The target was a protein of the DUF2190 family. The site lay along its N-terminal segment and the neighbouring strands and loops, and the binder was a 94-residue minibinder.

Target sequence: MANTIFIAPAGKKIDVTELPAADTILPGTVGVLNNGNVALAGASAAGIKYIVGENVLGEIDQPYSAGETVQCHRPQSGEYYMVRLAASQTIARNAPLATAANGLVTAAGSNPVVAFADEAVTTGAGQTALIRVYIK

Starting binder: MKLKKKDIIDKSEPFEFIDPDGKSYIIFHINGPFVLLDPGEEDEEELEEEFKELAIQKALSKFPDADKSNIYVNPLYLKHKGKYILFAEVFIKQ

Here is the predicted structure of the unmutated complex.
Amino acid sequence: MANTIFIAPAGKKIDVTELPAADTILPGTVGVLNNGNVALAGASAAGIKYIVGENVLGEIDQPYSAGETVQCHRPQSGEYYMVRLAASQTIARNAPLATAANGLVTAAGSNPVVAFADEAVTTGAGQTALIRVYIK
Amino acid sequence: MKLKKKDIIDKSEPFEFIDPDGKSYIIFHINGPFVLLDPGEEDEEELEEEFKELAIQKALSKFPDADKSNIYVNPLYLKHKGKYILFAEVFIKQ
């Protein structure tokens, strides 16, 4: 199991934007700019989106606290990341994903696509999970 | 600053990744030490190259049959509590 947010491609210097957290933020959530801070994206978010990077000295489930400096990835085509899938989802590989509440991702339906699933994942009620995605 | 083998700590167990072209990689993650990046201190580029070399040596230690030409290192300096920690993702192409 991956213990990082950025996964691929190989041979790339990982580049991040450092932003203060607006609130408690888990690695693997989708973020947006809010008053110079990174905040959790809401459902069907438009505009520039970040993927919140790992809190290196904690486990991948170690959140950033409000005011902490967050390592934010600006995803580029061809890159692979771990992101957090909302509860009650059945996602097939290559399914298009959109933002859900609280910086999670969900099946896109007709909403703006932010990433595509690179693996199949099923989440139960009240259960979220990390899912590998790729950026097209 | 001189990095030592003992300063490199495993962050993850190795796992497999298969890219869109079907190429297989083994990936693992490491941390180096905390560093201070002050003006007039050691060149950041030199420190990065030392870290990459130690990461390659770590990969060869884990996978002695690997060819060095198939090892890729994605370094990152991550800010944590007013200091930087060295971090890298290491790929071994199979």
């Amino acid at each position: 199991m991956a213990n990082t947010i950025f996964i691929a491609p190989a041979g790339k210097k990982i580049d991040v934007t450092e932003l203060p957290a607006a609130d408690t933020i888990l690695p693997g959530t989708v973020g947006v700019l809010n008053n110079g801070n990174v905040a959790l994206a809401g459902a069907s978010a438009a505009g520039i989106k970040y993927i919140v990077g790992e809190n290196v000295l904690g486990e991948i489930d170690q959140p950033y606290s409000a005011g902490e400096t967050v390592q934010c990835h600006r995803p580029q085509s061809g890159e692979y990341y771990m992101v957090r899938l909302a509860a009650s989802q059945t996602i097939a590989r290559n399914a298009p994903l959109a933002t859900a509440a609280n910086g999670l991702v969900t099946a896109a339906g007709s909403n703006p696509v932010v990433a595509f699933a690179d693996e199949a994942v099923t989440t139960g009620a009240g259960q979220t999970a990390l899912i590998r995605v790729y950026i097209k | 600053m001189k990095l030592k083998k003992k300063d490199i700590i495993d962050k993850s167990e190795p796992f497999e990744f298969i890219d869109p072209d079907g190429k297989s990689y083994i990936i693992f993650h490491i941390n180096g030490p905390f560093v201070l990046l002050d003006p007039g201190e050691e060149d950041e580029e030199e420190l990065e190259e030392e870290f990459k070399e130690l990461a390659i040596q770590k990969a060869l230690s884990k996978f002695p049959d690997a060819d060095k030409s198939n090892i890729y290192v994605n370094p990152l300096y991550l800010k944590h509590k007013g200091k930087y920690i060295l971090f890298a993702e290491v790929f071994i192409k199979q």

Every structure and binding effect described here was computed, not measured. Each round edited the running best and was compared with it.

## Round 1: position 89

E89N replaced a glutamate on the binder's fourth strand. The starting design had no reliably modelled placement, so its contacts were unknown. Per the model, the edit probably enhanced recognition of the target, and it was kept. Asn89 hydrogen-bonded to the backbone of target Phe6, where a neutral amide plausibly fitted better than an acid.

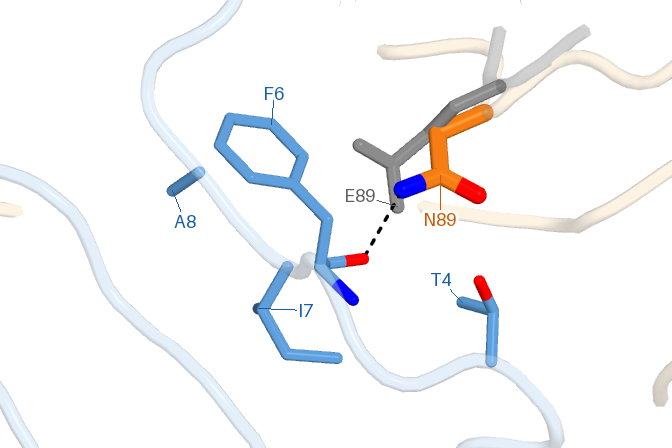
E89N near target Phe6 and Ile7, with the old side chain gray, the new one orange and target residues blue. In every panel, a dashed line is a polar contact in that particular model; the discussion ignores those that don't recur across predictions.

## Round 2: positions 20 and 48

P20Q changed a loop proline resting on target Tyr80, and E48K changed a helix glutamate salt-bridged to target Lys13. The pair left the binder's predicted hold tighter and was carried forward. Gln20 lay against target Tyr80 and Tyr134, hydrogen-bonding to Asp118 and, through backbone, to Tyr80. Lys48 made no lasting contact, so glutamine's reach and hydrogen bonding seemed the likelier cause.

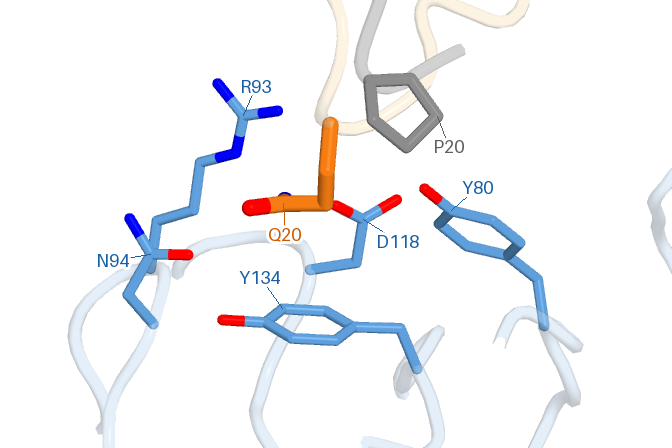
P20Q beside target Tyr80, Asp118 and Tyr134.

## Round 3: positions 20, 74 and 89

Q20P restored the proline, N74E replaced a third-strand residue bonded to the backbone of target Pro9 and Gly11, and N89Q lengthened the amide at target Phe6. Versus the running best, the variant was predicted to bind worse and was dropped. Gln89 kept its bond, but Pro20 retained only packing against target Tyr80, and Glu74 merely grazed the target loop. The lost hydrogen bonds probably mattered.

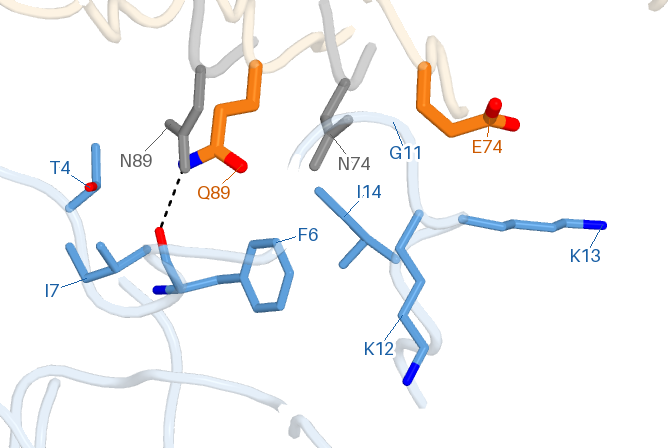
N74E and N89Q near target Phe6, Gly11 and Lys12.

## Round 4: positions 5 and 48

K5E and K48E reversed the charges of loop and helix lysines with no lasting target contact. Per the model, they probably left recognition intact, and the running best stood. Neither glutamate engaged the target, which suggested that these charges mattered little.

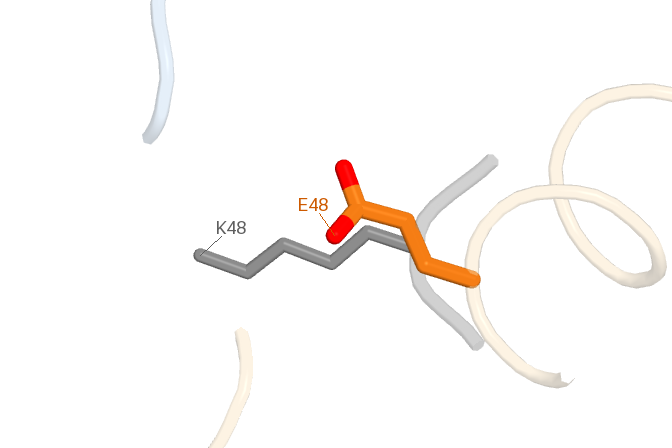
K48E, with no target residue close enough to draw.

## Round 5: positions 20, 78 and 85

Q20D changed the glutamine at target Tyr80. L78R and I85K changed strand residues lying against target Val56, with Leu78 also reaching target Gln71. The modelled hold became far looser, and the edits were discarded. Arg78 gained a salt bridge to target Glu54, but Asp20 and Lys85 scarcely met the target. Charges around a hydrophobic valine and the loss of Gln20's bonds were both plausible costs.

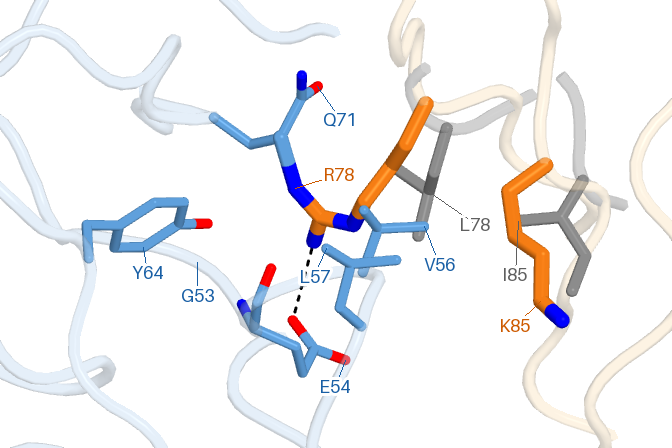
L78R and I85K near target Glu54, Val56 and Gln71.

## Round 6: position 17

F17K replaced a first-strand phenylalanine nestled among target Ile7, Ala8, Tyr80 and Arg132. Versus the running best, predicted binding was far worse, and the edit was rejected. The binder could no longer be placed reliably. Lysine presumably failed to replace the ring's packing while bringing positive charge near target Arg132.

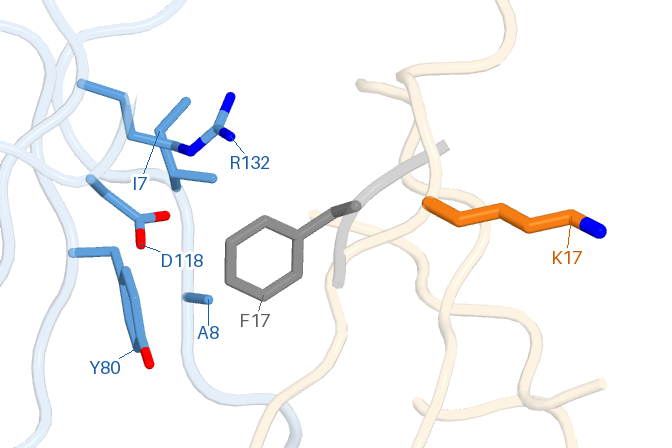
F17K, laid onto the earlier design's pose, among target Ile7, Ala8, Tyr80 and Arg132.

## Round 7: positions 85, 87 and 89

I85L, F87V and N89K changed fourth-strand residues that touched target Val56, Thr4 and Phe6, respectively. Per the model, they probably impaired recognition and were not kept. Lys89 added a hydrogen bond to target Thr4 and a salt bridge to Glu54, but Leu85 shifted to target Leu57 and Val87 only brushed Val56. Lost packing may have outweighed the polar gains.

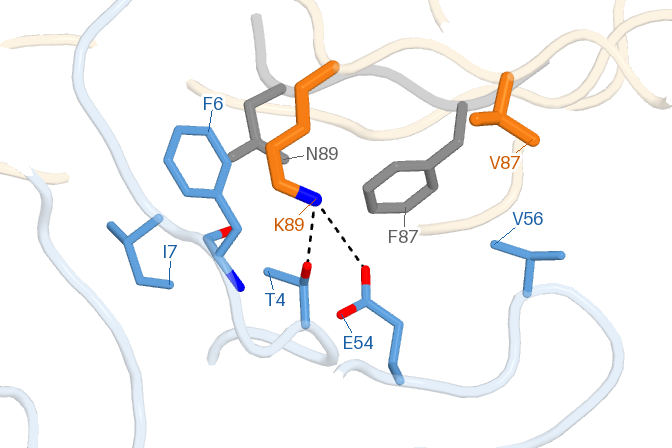
N89K and F87V near target Thr4, Phe6, Glu54 and Val56.

## Round 8: positions 13, 78 and 87

E13D shortened a loop residue grazing target Met1, L78A trimmed the leucine at target Val56 and Gln71, and F87Y added a hydroxyl to the ring at target Thr4. The predicted hold tightened, and all three were kept. Asp13 made no lasting contact, Ala78 retained leucine's partners, and Tyr87 met target Val56 and hydrogen-bonded to Gln71. The small alanine may have made room for the tyrosine.

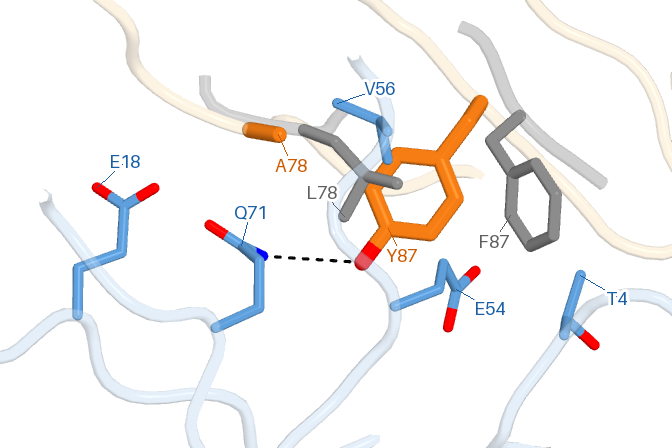
L78A and F87Y beside target Val56 and Gln71.

## Round 9: positions 19 and 84

D19L replaced a first-strand aspartate against target Tyr80, and Y84V replaced a fourth-strand tyrosine skimming target Glu18. Versus the running best, the pair was predicted to bind far worse and was dropped. Leu19 still met target Tyr80, while Val84 had no lasting partner. The contacts did not explain so large a loss.

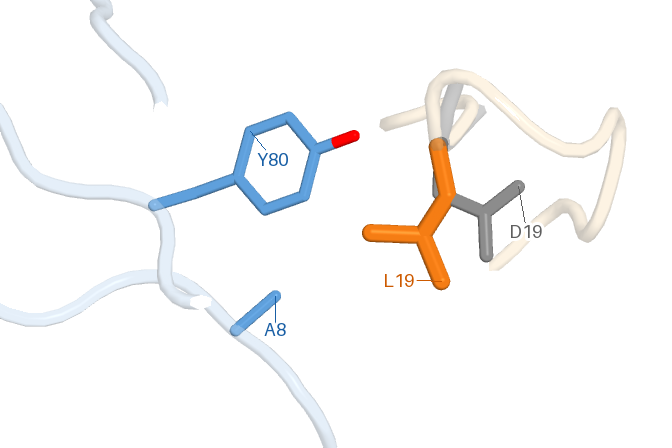
D19L near target Ala8 and Tyr80.

## Round 10: positions 72 and 79

On the third strand, Y72W enlarged a ring against target Ala10 and Gly11, and K79H changed a residue whose backbone bonded to target Glu18. Per the model, recognition probably stayed intact, and neither edit was adopted. Trp72 still met target Ala10, and His79 kept the bond, as expected of one made by the main chain.

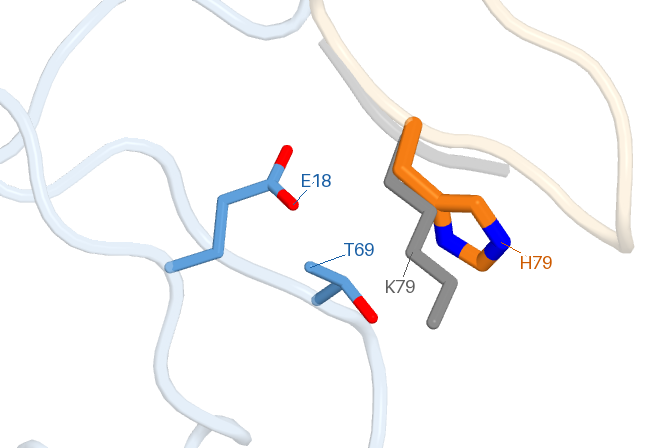
K79H near target Glu18 and Thr69.

## Round 11: positions 11 and 79

K11Y replaced a loop lysine lightly touching target Asn3, Val56 and Gly58, while K79H again changed the residue bonded to target Glu18. The computed hold loosened, and the pair was set aside. Tyr11 bonded to the backbone of target Val56, but binder Asn89 lost a bond to the backbone of target Ile7. His79 had just been tolerated, so suspicion fell on the bulky tyrosine, though it was not tested alone.

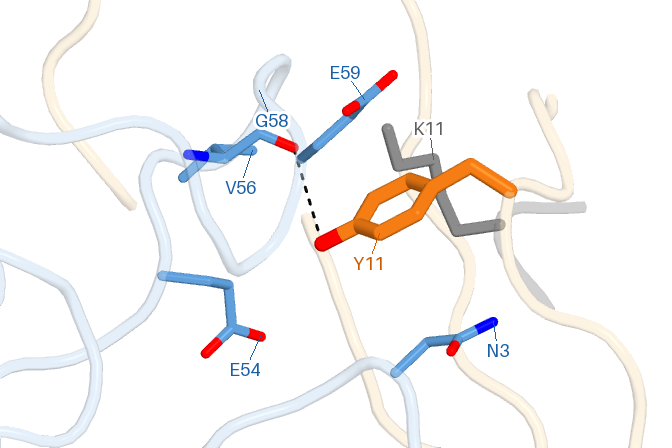
K11Y near target Asn3, Val56 and Gly58.

## Round 12: positions 78 and 80

A78L restored leucine beside target Val56 and Gln71, and H80R replaced a third-strand histidine against target Leu57. Versus the running best, modelled binding was worse, and both were dropped. Leu78 reached only target Gln71, Arg80 left Leu57, and binder Lys79 lost its bond to target Glu18. The longer side chains may have nudged the strand out of place.

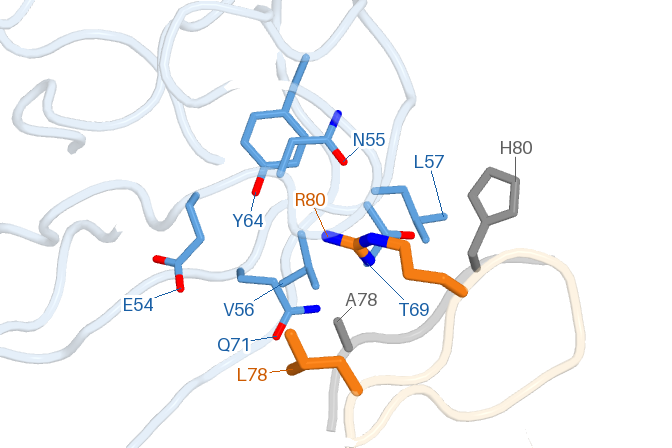
A78L and H80R near target Val56, Leu57 and Gln71.

## Round 13: positions 20, 79 and 87

Q20K, K79R and Y87F changed the residues hydrogen-bonded to target Tyr80 and Asp118, to Glu18, and to Gln71, respectively. Per the model, they probably impaired recognition severely and were discarded. Arg79 kept its backbone bond, but Lys20 retained only the one to target Tyr80, and Phe87 could not bond to target Gln71. Losses at both sites probably added up.

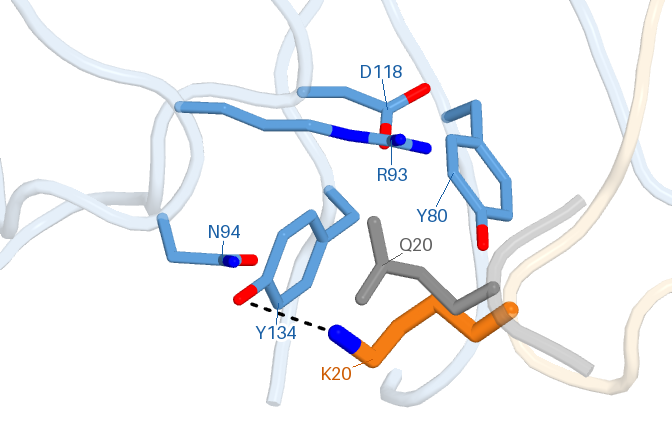
Q20K near target Tyr80, Asp118 and Tyr134.

## Round 14: positions 20 and 87

Q20P replaced the glutamine at target Tyr80, Asp118 and Tyr134, and Y87R replaced the tyrosine at target Val56 and Gln71. The predicted hold became far looser, so the running best stood. Pro20 merely rested on target Tyr80, while Arg87 traded the Gln71 bond for a salt bridge to target Glu54. That ion pair apparently could not offset the lost hydrogen bonds.

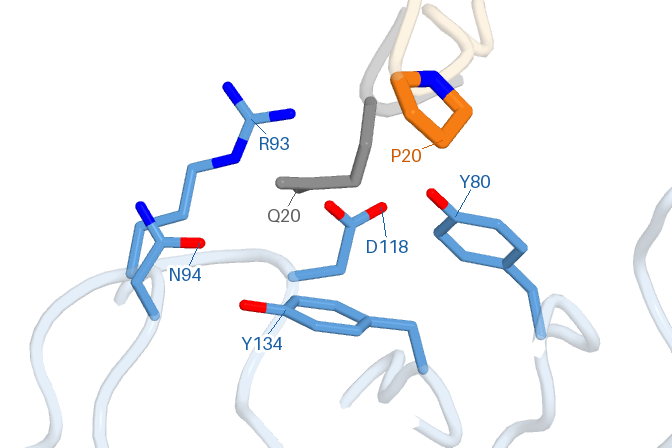
Q20P near target Tyr80, Asp118 and Tyr134.

## Round 15: positions 12 and 89

S12T changed a loop serine skimming target Met1 and Asn3, and N89Y replaced the asparagine bonded to the backbone of target Phe6 and Ile7. Versus the running best, the pair was predicted to bind better and was kept. Thr12 remained peripheral, whereas Tyr89 lay against target Phe6 and Ile14 and hydrogen-bonded to Glu54. A ring with a polar tip plausibly suited this mixed surface.

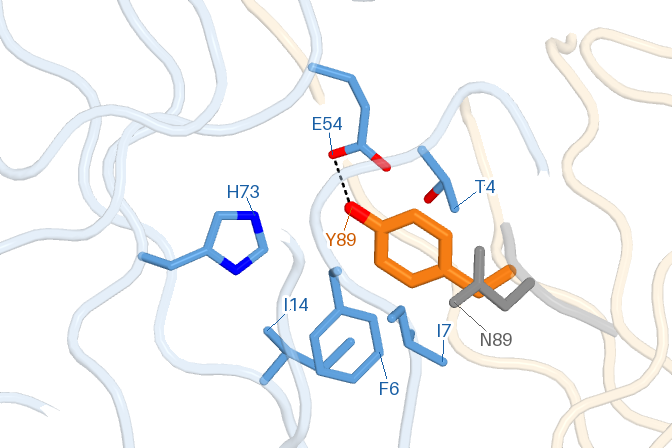
N89Y among target Phe6, Ile14 and Glu54.

## Round 16: position 17

F17L substituted leucine for the ring among target Ile7, Ala8, Tyr80 and Arg132. Per the model, it probably impaired recognition and was rejected. Leu17 kept target Ile7 and Tyr80 but lost Ala8 and Arg132. Hydrophobicity alone seemed insufficient without the ring's broad face.

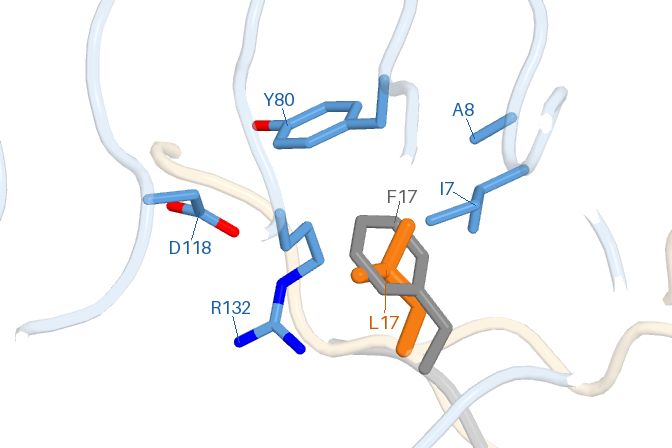
F17L among target Ile7, Ala8, Tyr80 and Arg132.

## Round 17: positions 24, 48 and 91

S24K and K48E changed residues without lasting target contacts, and F91H replaced a fourth-strand ring lying along target Ile7 through Ala10. The modelled hold tightened, and all three were carried forward. Lys24 and Glu48 stayed unengaged, while His91 met target Ala10 and bonded to the backbone of Ile7. A polar ring may have suited that exposed backbone better.

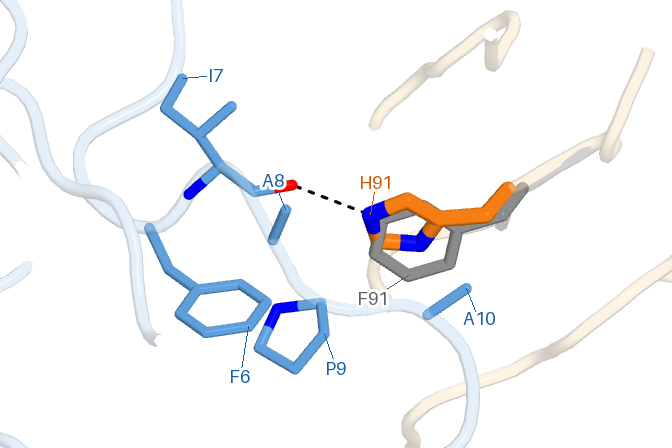
F91H beside target Ile7 through Ala10.

## Round 18: positions 15 and 78

F15P replaced a first-strand ring against target Ala2, Thr4 and Ile7, and A78I enlarged the residue at target Val56 and Gln71. Versus the running best, predicted binding was far worse, and both were dropped. Ile78 kept alanine's partners, but Pro15 touched only target Ala2, and binder Asp19 and Gln20 lost target Tyr80. Proline may have distorted the strand leading to them.

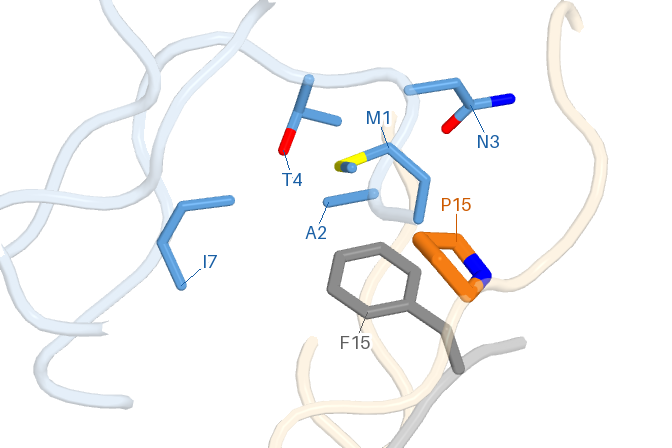
F15P near target Ala2, Thr4 and Ile7.

## Round 19: positions 27, 79 and 91

I27F enlarged a second-strand residue against target Ile7, K79Q changed the residue bonded to target Glu18, and H91F replaced the histidine at target Ile7 and Ala10. Per the model, they probably impaired recognition and were not kept. Gln79 held its bond, Phe27 shifted to target Thr4, and Phe91 gained packing but lost the hydrogen bond. That loss or crowding by Phe27 could have been responsible.

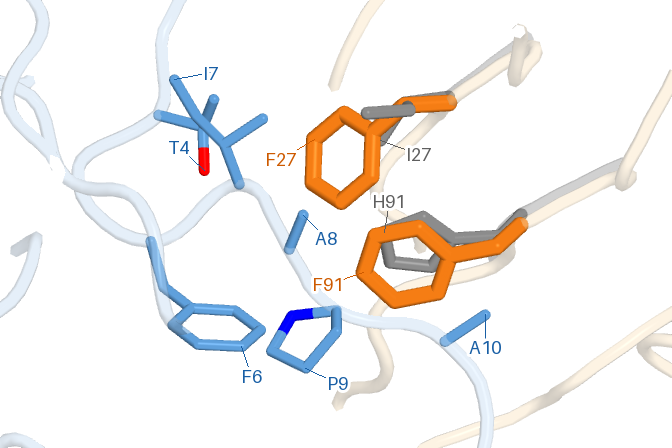
H91F and I27F along target Thr4 through Ala10.

## What the target wants

The best design came from round 17. It had a confidently modelled interface and was predicted to bind far better than the start, from which it differed by S12T, E13D, P20Q, S24K, L78A, F87Y, E89Y and F91H.

Final binder: MKLKKKDIIDKTDPFEFIDQDGKKYIIFHINGPFVLLDPGEEDEEELEEEFKELAIQKALSKFPDADKSNIYVNPLYAKHKGKYILYAYVHIKQ

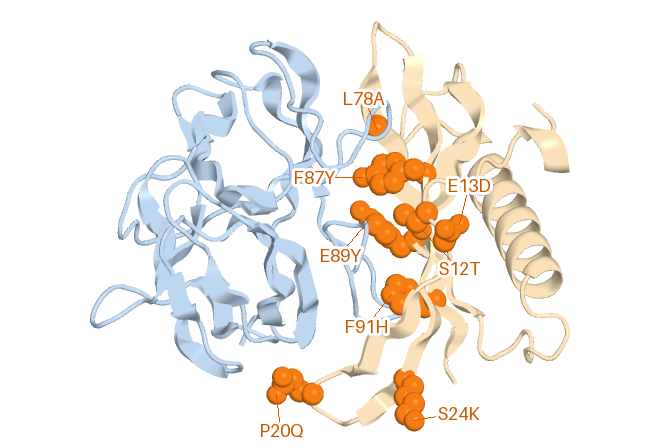
The final complex, with the target pale blue, the binder pale orange and side chains that differ from the start as orange spheres.

The predictions favored phenylalanine at binder position 17, against target Ile7, Ala8, Tyr80 and Arg132, the clearest preference from single edits. Other preferences rested largely on grouped edits. Binder Gln20 supplied a neutral amide reaching target Asp118, and binder Phe15 and Ile27 covered target Ile7. Along the fourth strand, the predictions favored rings that also hydrogen-bond: Tyr87 to target Gln71, Tyr89 to target Glu54 and His91 to the target backbone. Around target Val56 and Leu57, they favored a small residue at binder position 78, with Ile85 and His80 retained, and along the target's Gly11 loop they favored binder Asn74.

The predictions argued against proline at binder position 15, replacing binder Gln20 or Asp19, and crowding target Val56 with charges. They also discouraged trading packing or hydrogen bonds for a salt bridge to target Glu54, since every variant that formed one was predicted to bind worse.